# Reading an antibody interface, one substitution at a time: the DUF3718 domain-containing protein from Limnobaculum

Target, DUF3718 domain-containing protein: MRAMKIFLMLGALSCSAGAMATSVEQSCLDYGKKMMKNNPDMVALLKQAKIDSSSVIIERFEGKVGKQPVSTEVTAKINSAQEKLGAIFCLVNNDSPLYFHYFSVEE

Starting antibody, with residues numbered sequentially along each chain: VH: EVQLQQSGPELVKPGASVKMSCKASGYTFPDYYINWVKQSHGKSLEWIGRILPQRDVSFYNQKFKGKATLTVDKSSRTAHMELRSLTSADSALYFCVRIIHMGRRYDAYWGQGTTVTVSS VL: DILLTQSPAILSVSPGERVSFSCRASQSLFFQIHWYQQRTNGSPRLVIKYTSKLESGIPSRFSGSGSGTDFTLSINSVESEDIADYYCQQMNESSTTFGGGTKLEIK

In silico complex, binder last:
């Protein structure tokens, strides 16, 4: 089993974007809030969630969502200030999440 | 009451393909994964993969990529698994399983199984 | 890949005895363990979910415990109806693993 955390900040020649890039795990969480918009309890849970950065697992994924290709799976634990909230999972293509799932790691 | 009714036993020749079905009732079929599990003689369980009808997204055990293909027909509330290039190693009992792992919910309901016998 | 190793392969006990089933993961689990019972000629059924939560309709003599890599299913007073094979299982969104199983026999 591979668990790989990839945070690469490579020194590059003098080019800066007008905005900071959102991590793929944060993009996953943000996508989840959008996808769950018709479930107020879930939206409330996800809004208070913070990603446990040490728990992030990013792996290759070869597959599709419908007809759209995806290349990356992302899993991360989420917490609030008071408790563990569970975990999130996304399928991602070129930094664009296309599938979101929330599940508990404990009950 | 949830029911997963699997198709009957299959006796097939090596090299052929087989497609089995799992007809669901008693719940909102598109909303939940159908998983497929192989039980070999000697009782070991191996997860083959799962499919979510609503999103048409599938996950496969690497061992079964190229061997198994999962599909659904939402209009008939039926999940299908096709196994190709059959060998005697594919002779087994195959279950479909509705597993819910969503939020804080976990539940599993198993079909009765479909026996596949590959005879030379 | 996460491997689940169950031991022993066969447990043989007298009625009324306490029995414990062992499931060891090849690495610390991100998600929790679930336990299934399969009687002869039957389909598996869920007994314990999330390591220690008893499934509805399962007798209270069943319990589960563990964390990290070591997990246990226990029956505190074995009855003849408990004769079955027992499997541990873990899953994440993209994959699922079962243990090799432990057969319970009554001598």
């Amino acid at each position: 089993m591979r668990a790989m955390k990839i945070f690469l900040m490579l020194g590059a020649l003098s080019c800066s974007a007008g905005a900071m890039a959102t991590s793929v795990e944060q993009s996953c969480l943000d996508y989840g809030k959008k996808m769950m918009k018709n479930n107020p309890d879930m939206v409330a849970l996800l809004k208070q969630a913070k990603i446990d950065s040490s728990s992030v697992i990013i792996e290759r994924f070869e597959g599709k969502v419908g007809k759209q290709p995806v290349s990356t799976e992302v899993t991360a634990k989420i917490n609030s200030a008071q408790e563990k909230l569970g975990a999130i999972f996304c399928l991602v293509n070129n930094d664009s999440p296309l599938y979101f799932h929330y599940f508990s790691v404990e009950e | 009451e949830v029911q997963l009714q699997q198709s009957g036993p299959e006796l097939v020749k090596p090299g052929a393909s087989v497609k089995m079905s799992c007809k669901a009732s008693g719940y909102t079929f598109p909303d939940y994964y159908i998983n497929w599990v192989k039980q070999s003689h000697g009782k070991s369980l191996e997860w083959i993969g799962r499919i979510l009808p609503q999103r048409d997204v599938s996950f496969y055990n690497q061992k079964f990529k190229g061997k198994a293909t999962l599909t659904v027909d939402k209009s008939s509330r039926t999940a299908h698994m096709e196994l190709r290039s059959l060998t005697s190693a594919d002779s087994a009992l195959y279950f479909c399983v509705r597993i819910i792992h969503m939020g804080r919910r976990y539940d599993a309901y198993w079909g009765q199984g479909t026996t596949v016998t590959v005879s030379s | 890949d996460i491997l689940l190793t169950q031991s022993p392969a066969i447990l043989s006990v007298s009625p009324g005895e306490r029995v414990s089933f062992s499931c060891r993961a090849s690495q610390s689990l991100f998600f929790q363990i679930h336990w299934y019972q399969q009687r002869t000629n039957g389909s598996p059924r869920l007994v314990i979910k999330y390591t220690s939560k008893l499934e509805s309709g399962i007798p209270s003599r069943f319990s589960g415990s563990g964390s990290g890599t070591d997990f246990t299913l226990s029956i505190n007073s074995v009855e003849s109806e408990d004769i079955a094979d027992y499997y541990c299982q873990q899953m994440n969104e993209s994959s699922t693993t079962f243990g090799g199983g432990t057969k319970l026999e009554i001598k």

Everything below, structures and outcomes alike, was computed; no binding was measured in the laboratory.

## Heavy-chain G103K and R104N

For the mutant carrying heavy-chain G103K and R104N, binding to the target probably deteriorated, so the template stayed as it was. Both residues sit in CDR-H3. In the template, G103 lightly touched the target's Y102 and S104, while R104 packed against the target's E107. The mutant's own contacts could not be modelled reliably. One plausible reason is that asparagine gave up the positive charge that suited E107, but the two substitutions came together and neither can be blamed alone.

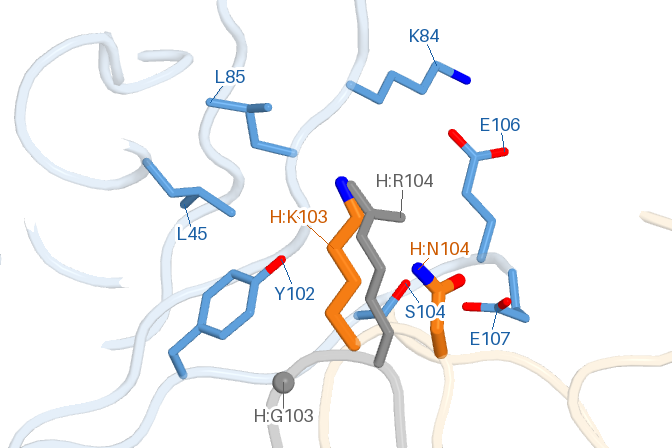
Heavy-chain G103K and R104N, with the old side chains in gray, the new ones in orange and target residues including Y102, S104 and E107 in blue. Throughout, dashed lines are the polar contacts of just the one model drawn; a bond that most other predictions lack is treated as absent in the text.

## Heavy-chain R55I and light-chain F30S

Modeling suggested that, upon heavy-chain R55I and light-chain F30S, the binder lost a great deal of affinity for the target. Neither substitution was kept. R55, in CDR-H2, had packed on the target's V65, paired backbone to backbone with G66, and used its side chain to hydrogen-bond the backbone of L98. F30, in CDR-L1, had packed on the target's K77 and V105. No trustworthy placement emerged for the replacements. Isoleucine cannot make the arginine's side-chain hydrogen bond, and serine offers far less surface than phenylalanine; either loss, or both, could have mattered.

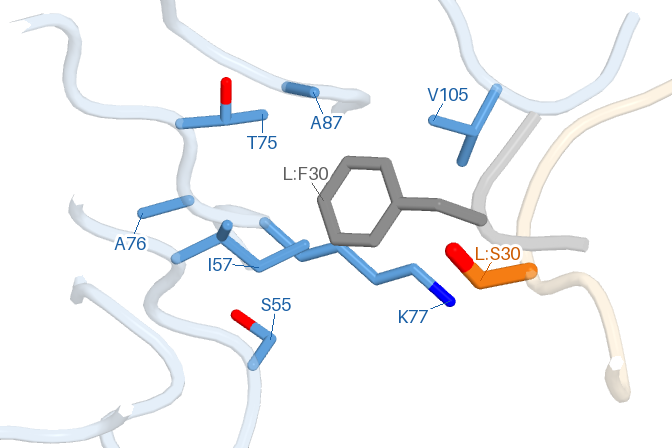
Light-chain F30S, shown near the target's K77, A87 and V105.

## Heavy-chain R55Y

Heavy-chain R55Y probably rendered the binder about as potent as the template at binding the target. With no predicted gain, arginine stayed. Tyrosine gave up the side-chain hydrogen bond to the backbone of the target's L98, but kept the backbone pairing with G66 and the packing on V65, and added packing on the target's M4 and Y99. Nearby, heavy-chain D56 lost its own backbone pairing with G66. A likely reading is that the tyrosine's broad aromatic surface made up for the lost polar contact.

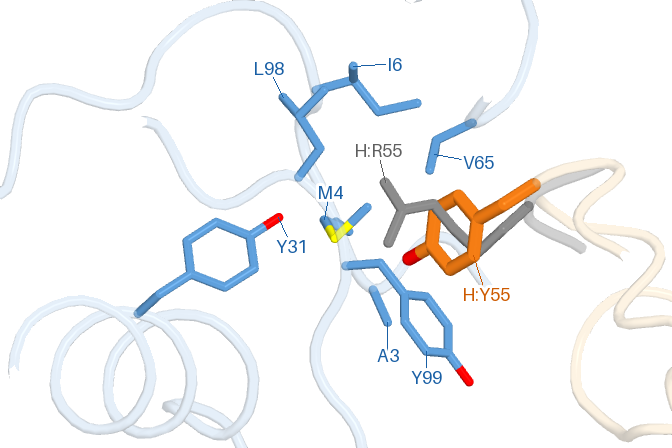
Heavy-chain R55Y beside the target's M4, V65, L98 and Y99.

## Light-chain F31M

The binder was altered by light-chain F31M, and its predicted grip on the target was thereby loosened. The template kept its phenylalanine. This CDR-L1 residue had packed on the target's A87, F103 and V105, a largely greasy patch. The methionine's contacts could not be resolved with any assurance. Methionine is also hydrophobic, so the loss may reflect the missing aromatic ring, which would have suited the target's F103.

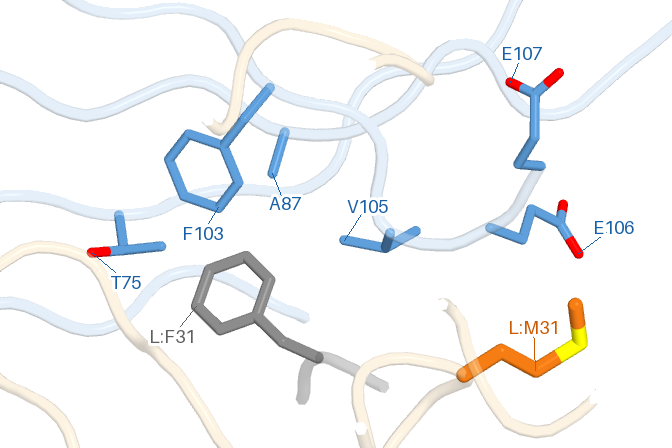
Light-chain F31M near the target's A87, F103 and V105.

## Heavy-chain R104G

For the heavy-chain R104G mutant, binding to the target probably deteriorated sharply, and the substitution was dropped. Here the CDR-H3 arginine was changed on its own. It had packed on the target's E107, and glycine has no side chain with which to replace that contact. The model gave no dependable picture of the altered loop. Losing a positive charge beside an acidic residue is the simplest explanation, and it would also fit the earlier R104N pairing.

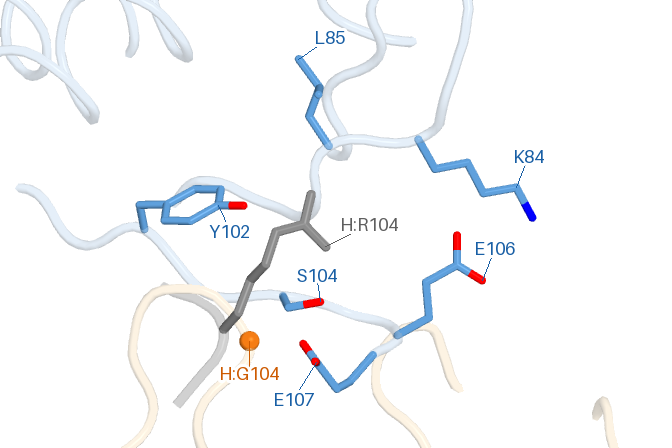
Heavy-chain R104G near the target's Y102, S104 and E107.

## Heavy-chain D56R and G103N

Modeling suggested that, upon heavy-chain D56R and G103N, the binder lost much of its affinity for the target. Both were discarded. D56, in CDR-H2, had packed on the target's G66 and joined it through a backbone-to-backbone hydrogen bond. G103, in CDR-H3, had only brushed the target's Y102 and S104. Where the new residues would settle remained unclear. Both are bulkier than what they replaced, so crowding is possible, but the pair does not show which one did the harm.

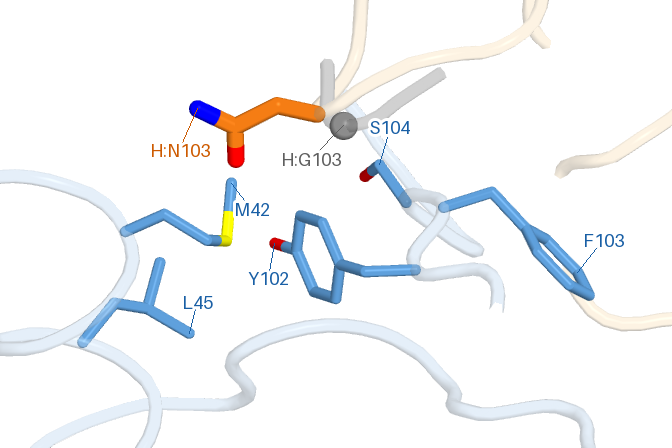
Heavy-chain G103N near the target's M42, Y102 and S104.

## Light-chain Q32R and S94R

Light-chain Q32R and S94R probably rendered the binder more potent than the template at binding the target. Both were carried forward into a new template. In CDR-L1, Q32 had hydrogen-bonded through its side chain to the backbone of the target's V105. R32 kept that bond, packed on V105 and added a salt bridge to the target's E106. In CDR-L3, S94 had made no steady contact, whereas R94 formed salt bridges with the target's E59 and E73 and a hydrogen bond with T75. Neighboring light-chain E93 also gained a salt bridge to the target's K77. New positive charge facing acidic residues is the likely reason, though the two arginines were not tested apart.

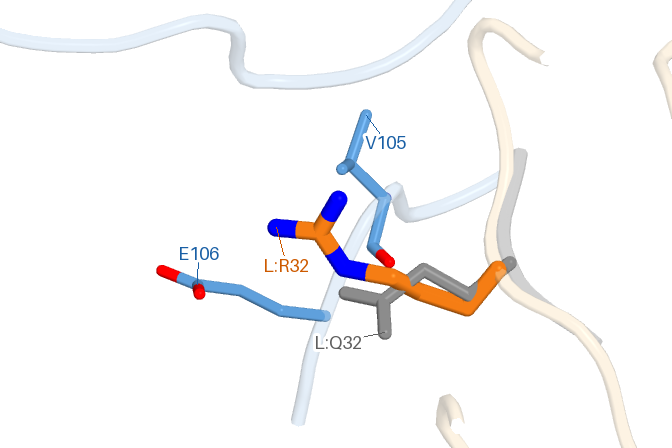
Light-chain Q32R beside the target's V105 and E106.

## Heavy-chain G103V

The binder was altered by heavy-chain G103V, and its predicted grip on the target was thereby loosened severely. Glycine was retained. In the new template, the backbone of this CDR-H3 residue hydrogen-bonded to the target's S104. The model could not place the valine convincingly. Valine's branched side chain probably takes up room that the glycine left free, in keeping with the two earlier losing mutants that also put a larger residue here.

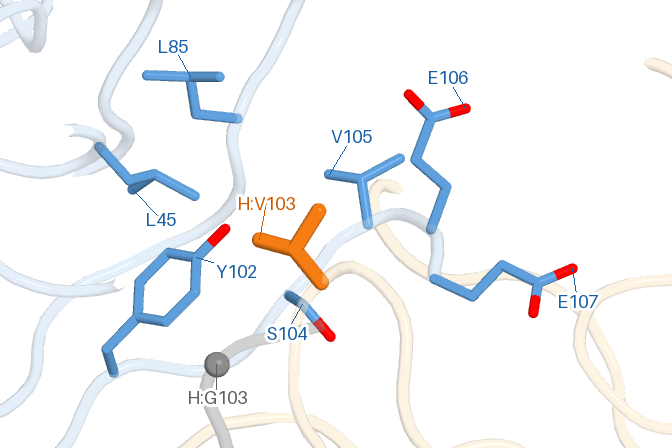
Heavy-chain G103V near the target's Y102, S104 and V105.

## Heavy-chain M102S

For the heavy-chain M102S mutant, binding to the target probably improved, and the serine joined the template. The contacts do not explain why. Methionine at this CDR-H3 position had only grazed the target's H101 and Y102, and serine did the same. Next door, heavy-chain G103 even lost its backbone hydrogen bond to the target's S104. All that can safely be said is that a small polar residue was predicted to serve better here than a long greasy one.

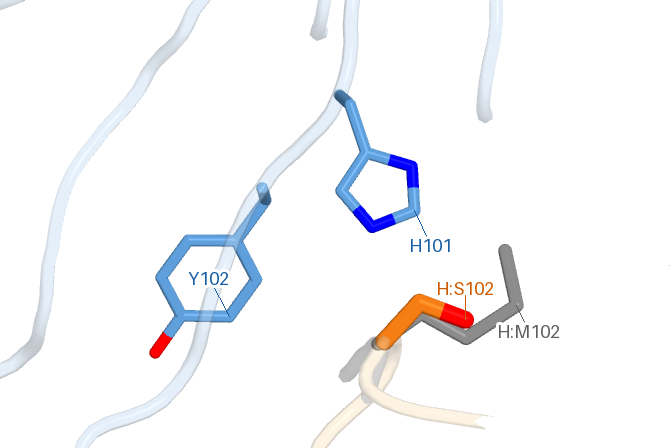
Heavy-chain M102S beside the target's H101 and Y102.

## Light-chain L29I

Modeling suggested that, upon light-chain L29I, the binder lost a great deal of affinity for the target. Leucine stayed in the template. This CDR-L1 residue had no steady contact with the target, so no lost interaction accounts for the drop, and the mutant's pose was too uncertain to help. Leucine and isoleucine are alike in size and greasiness but differ in branching, so the change may have disturbed the shape of the loop itself.

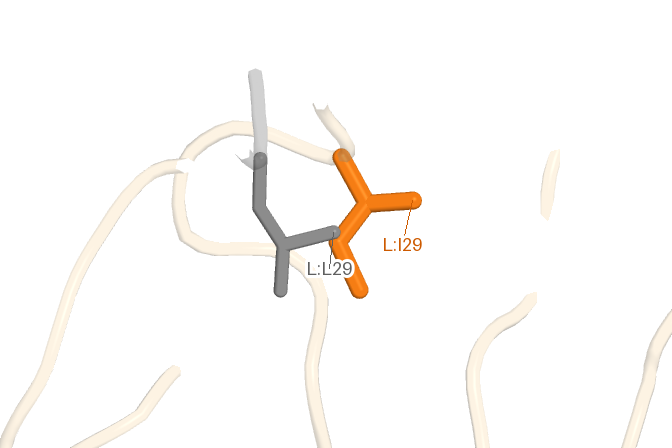
Light-chain L29I, with no target residue close enough to be drawn.

## Heavy-chain H101L and light-chain F30I

Heavy-chain H101L and light-chain F30I probably rendered the binder far less potent than the template at binding the target. Neither was adopted. In CDR-H3, the binder's H101 had packed on the target's F103 and hydrogen-bonded through its side chain to the backbone of S104. L101 lost both contacts, keeping only the backbone hydrogen bond to the target's own H101. In CDR-L1, I30 still packed on the target's K77, G86 and V105 but no longer on K84. Leucine's inability to hydrogen-bond through its side chain is the more visible deficit, yet the paired test cannot assign the blame.

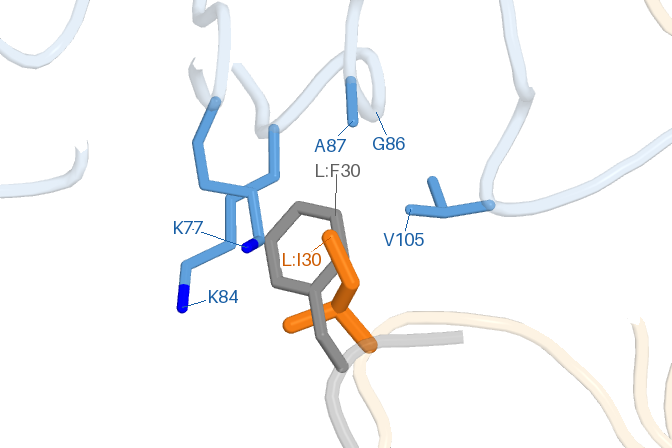
Light-chain F30I near the target's K77, K84, G86 and V105.

## Light-chain K53Y

The binder was altered by light-chain K53Y, and its predicted grip on the target was thereby loosened severely. Lysine was kept. In this template, the CDR-L2 lysine made only slight contact with the target's E107. The tyrosine's position could not be modelled with confidence. Tyrosine lacks lysine's positive charge, which may have been useful near E107 even without a close contact, though so modest a touch hardly accounts for so large a drop.

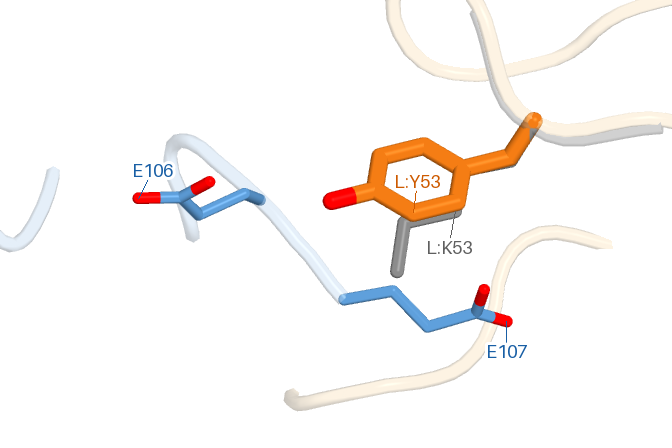
Light-chain K53Y near the target's E106 and E107.

## Heavy-chain F59I

For the heavy-chain F59I mutant, binding to the target probably improved, and isoleucine entered the template. On paper it looked like a sacrifice: F59, in CDR-H2, had packed on the target's F61, F89, L91 and Y99, while I59 packed only on F89. Elsewhere, the light chain's F31 gained packing on the target's G86, E93 on K77 and R94 on I57, though Y50 lost a hydrogen bond to S104. Perhaps the smaller side chain let the light chain sit more favorably, but the contacts alone do not settle it.

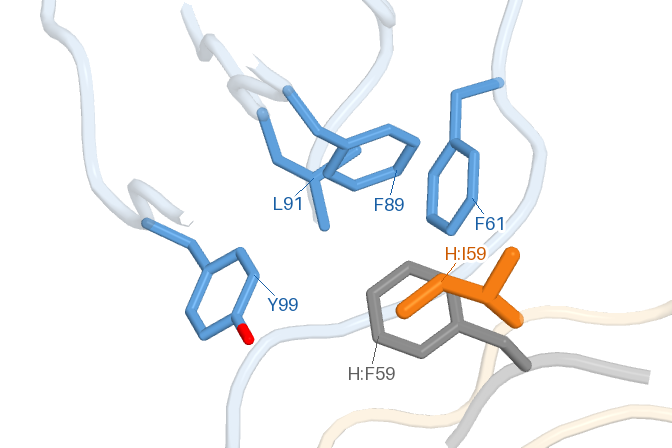
Heavy-chain F59I beside the target's F61, F89, L91 and Y99.

## Light-chain E93F

Modeling suggested that, upon light-chain E93F, the binder lost much of its affinity for the target. Glutamate was kept. This CDR-L3 residue had packed on the target's T75, K77, A87 and F103, and held a salt bridge with K77. The phenylalanine's contacts could not be read reliably. It has no charge with which to answer the lysine, which is the likeliest cause of the loss.

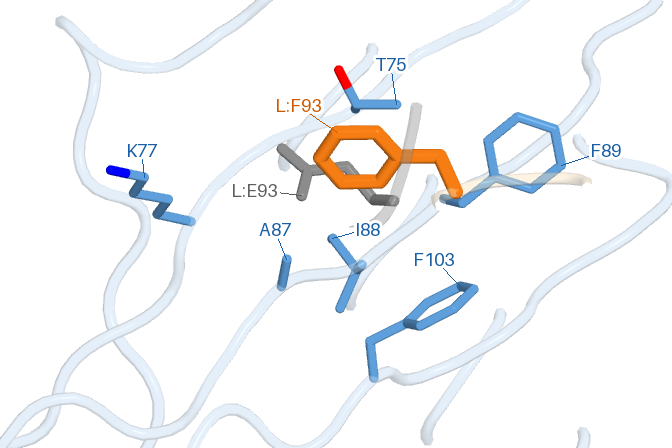
Light-chain E93F near the target's T75, K77, A87 and F103.

## Heavy-chain G103V on the updated template

Heavy-chain G103V, now tried alongside S102 and I59, probably rendered the binder far less potent than the template at binding the target. Glycine stayed once more. By this point G103 only skimmed the target's M42 and Y102, and the mutant again yielded no dependable pose. With little direct contact to lose, the added bulk of valine remains the most plausible problem.

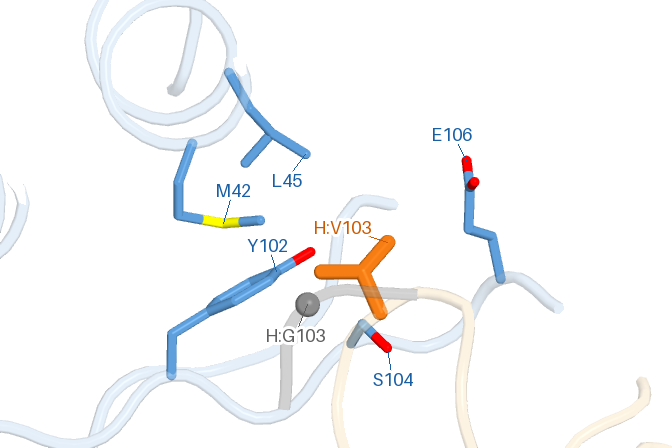
Heavy-chain G103V near the target's M42, Y102 and S104.

## Heavy-chain I59F and light-chain E93F

The binder was altered by heavy-chain I59F and light-chain E93F, and its predicted grip on the target was thereby loosened severely. The template kept I59 and E93. F59 regained packing on the target's F61 while holding F89. F93 packed on the target's T75, A87, F89 and F103, but lost both its packing on K77 and the salt bridge there. The missing charge again offers a reason, since E93F alone had fared very poorly on this same template. The share owed to I59F cannot be separated.

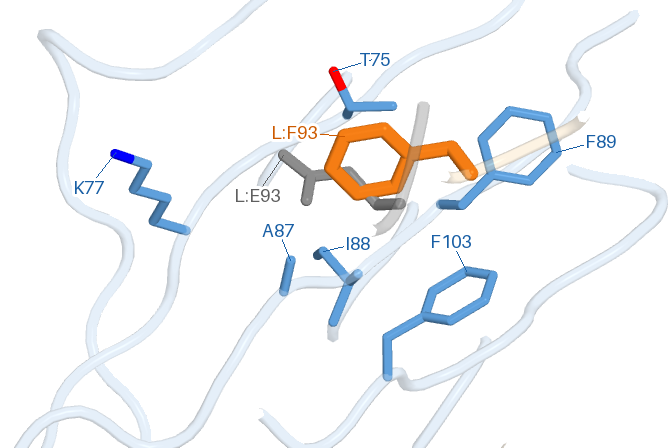
Light-chain E93F beside the target's T75, K77, F89 and F103.

## Light-chain L29I on the updated template

For the light-chain L29I mutant, binding to the target probably deteriorated sharply, as it had on the earlier template. Leucine was retained. It now lightly touched the target's K84, too little to explain the size of the drop, and the isoleucine could not be placed securely. An effect on the loop's shape remains a reasonable guess, no more.

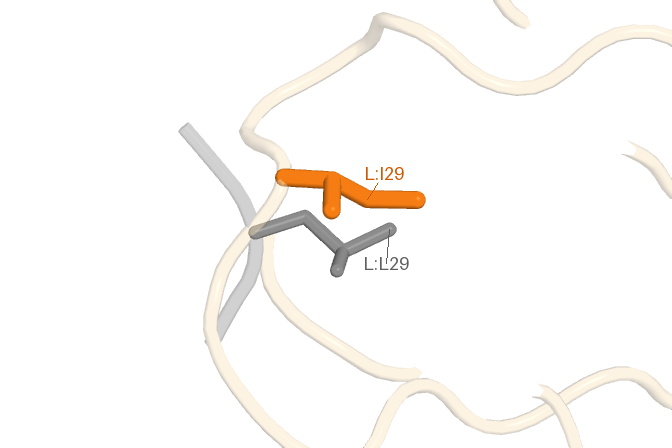
Light-chain L29I, with no target residue close enough to be drawn.

## Light-chain L29Y

Modeling suggested that, upon light-chain L29Y, the binder lost a great deal of affinity for the target. The substitution was not kept. Tyrosine is larger and more polar than leucine, and its contacts could not be modelled dependably. As with isoleucine, the leucine's faint touch on the target's K84 does not explain the result; a position that fits the loop only with leucine would.

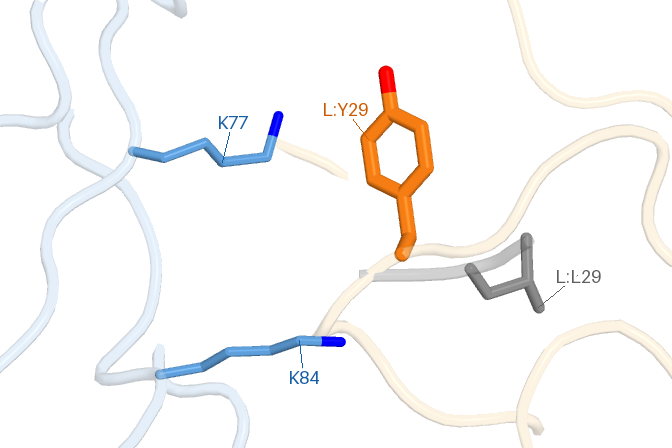
Light-chain L29Y near the target's K77 and K84.

## The final design

The best design was the template reached with heavy-chain F59I. It differs from the starting antibody by heavy-chain F59I and M102S and light-chain Q32R and S94R, and its predicted binding was far better than the start's.

Final antibody: VH: EVQLQQSGPELVKPGASVKMSCKASGYTFPDYYINWVKQSHGKSLEWIGRILPQRDVSIYNQKFKGKATLTVDKSSRTAHMELRSLTSADSALYFCVRIIHSGRRYDAYWGQGTTVTVSS VL: DILLTQSPAILSVSPGERVSFSCRASQSLFFRIHWYQQRTNGSPRLVIKYTSKLESGIPSRFSGSGSGTDFTLSINSVESEDIADYYCQQMNERSTTFGGGTKLEIK

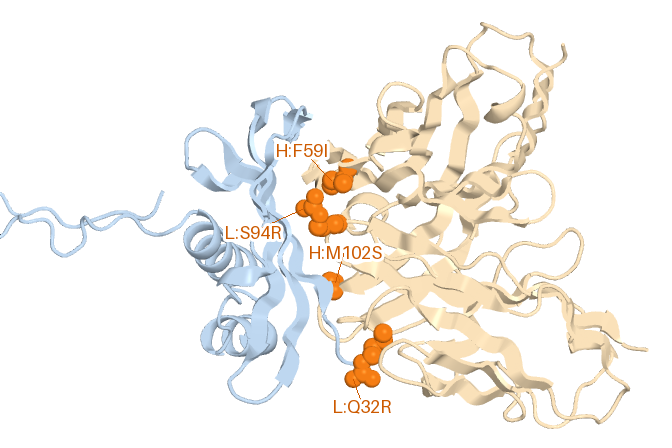
The whole final complex, with the target in pale blue, the binder in pale orange and the side chains that differ from the start as orange spheres.

## What this target wants from a binder

The predictions favor matching charge with charge. Light-chain arginines at 32 and 94 face the target's acidic E106, E59 and E73, and were favored as a pair. Light-chain E93 should stay acidic to answer the target's K77; phenylalanine was strongly disfavored. Heavy-chain R104 and light-chain K53 are best left positive near E107, with the evidence at K53 resting on a single mutant and a slight contact.

Aromatic surface helps in places. Light-chain F31 suits the patch around the target's A87, F103 and V105, and methionine was a poorer substitute. Heavy-chain position 55 tolerated arginine or tyrosine. At heavy-chain 59, however, the smaller isoleucine was preferred to phenylalanine, so more packing is not always better.

Heavy-chain G103 is best left as glycine: valine failed twice in the predictions, and lysine and asparagine appeared only in losing pairs. Beside it, serine at 102 was favored over methionine. Light-chain L29 should also stay, although its contacts do not say why.

Some positions remain open. Heavy-chain D56 and H101 and light-chain F30 were changed only in losing pairs, so keeping them is the cautious choice rather than a demonstrated need. Heavy-chain Y33, L52 and V57, which all contact the target's Y99 in the final model, were never varied.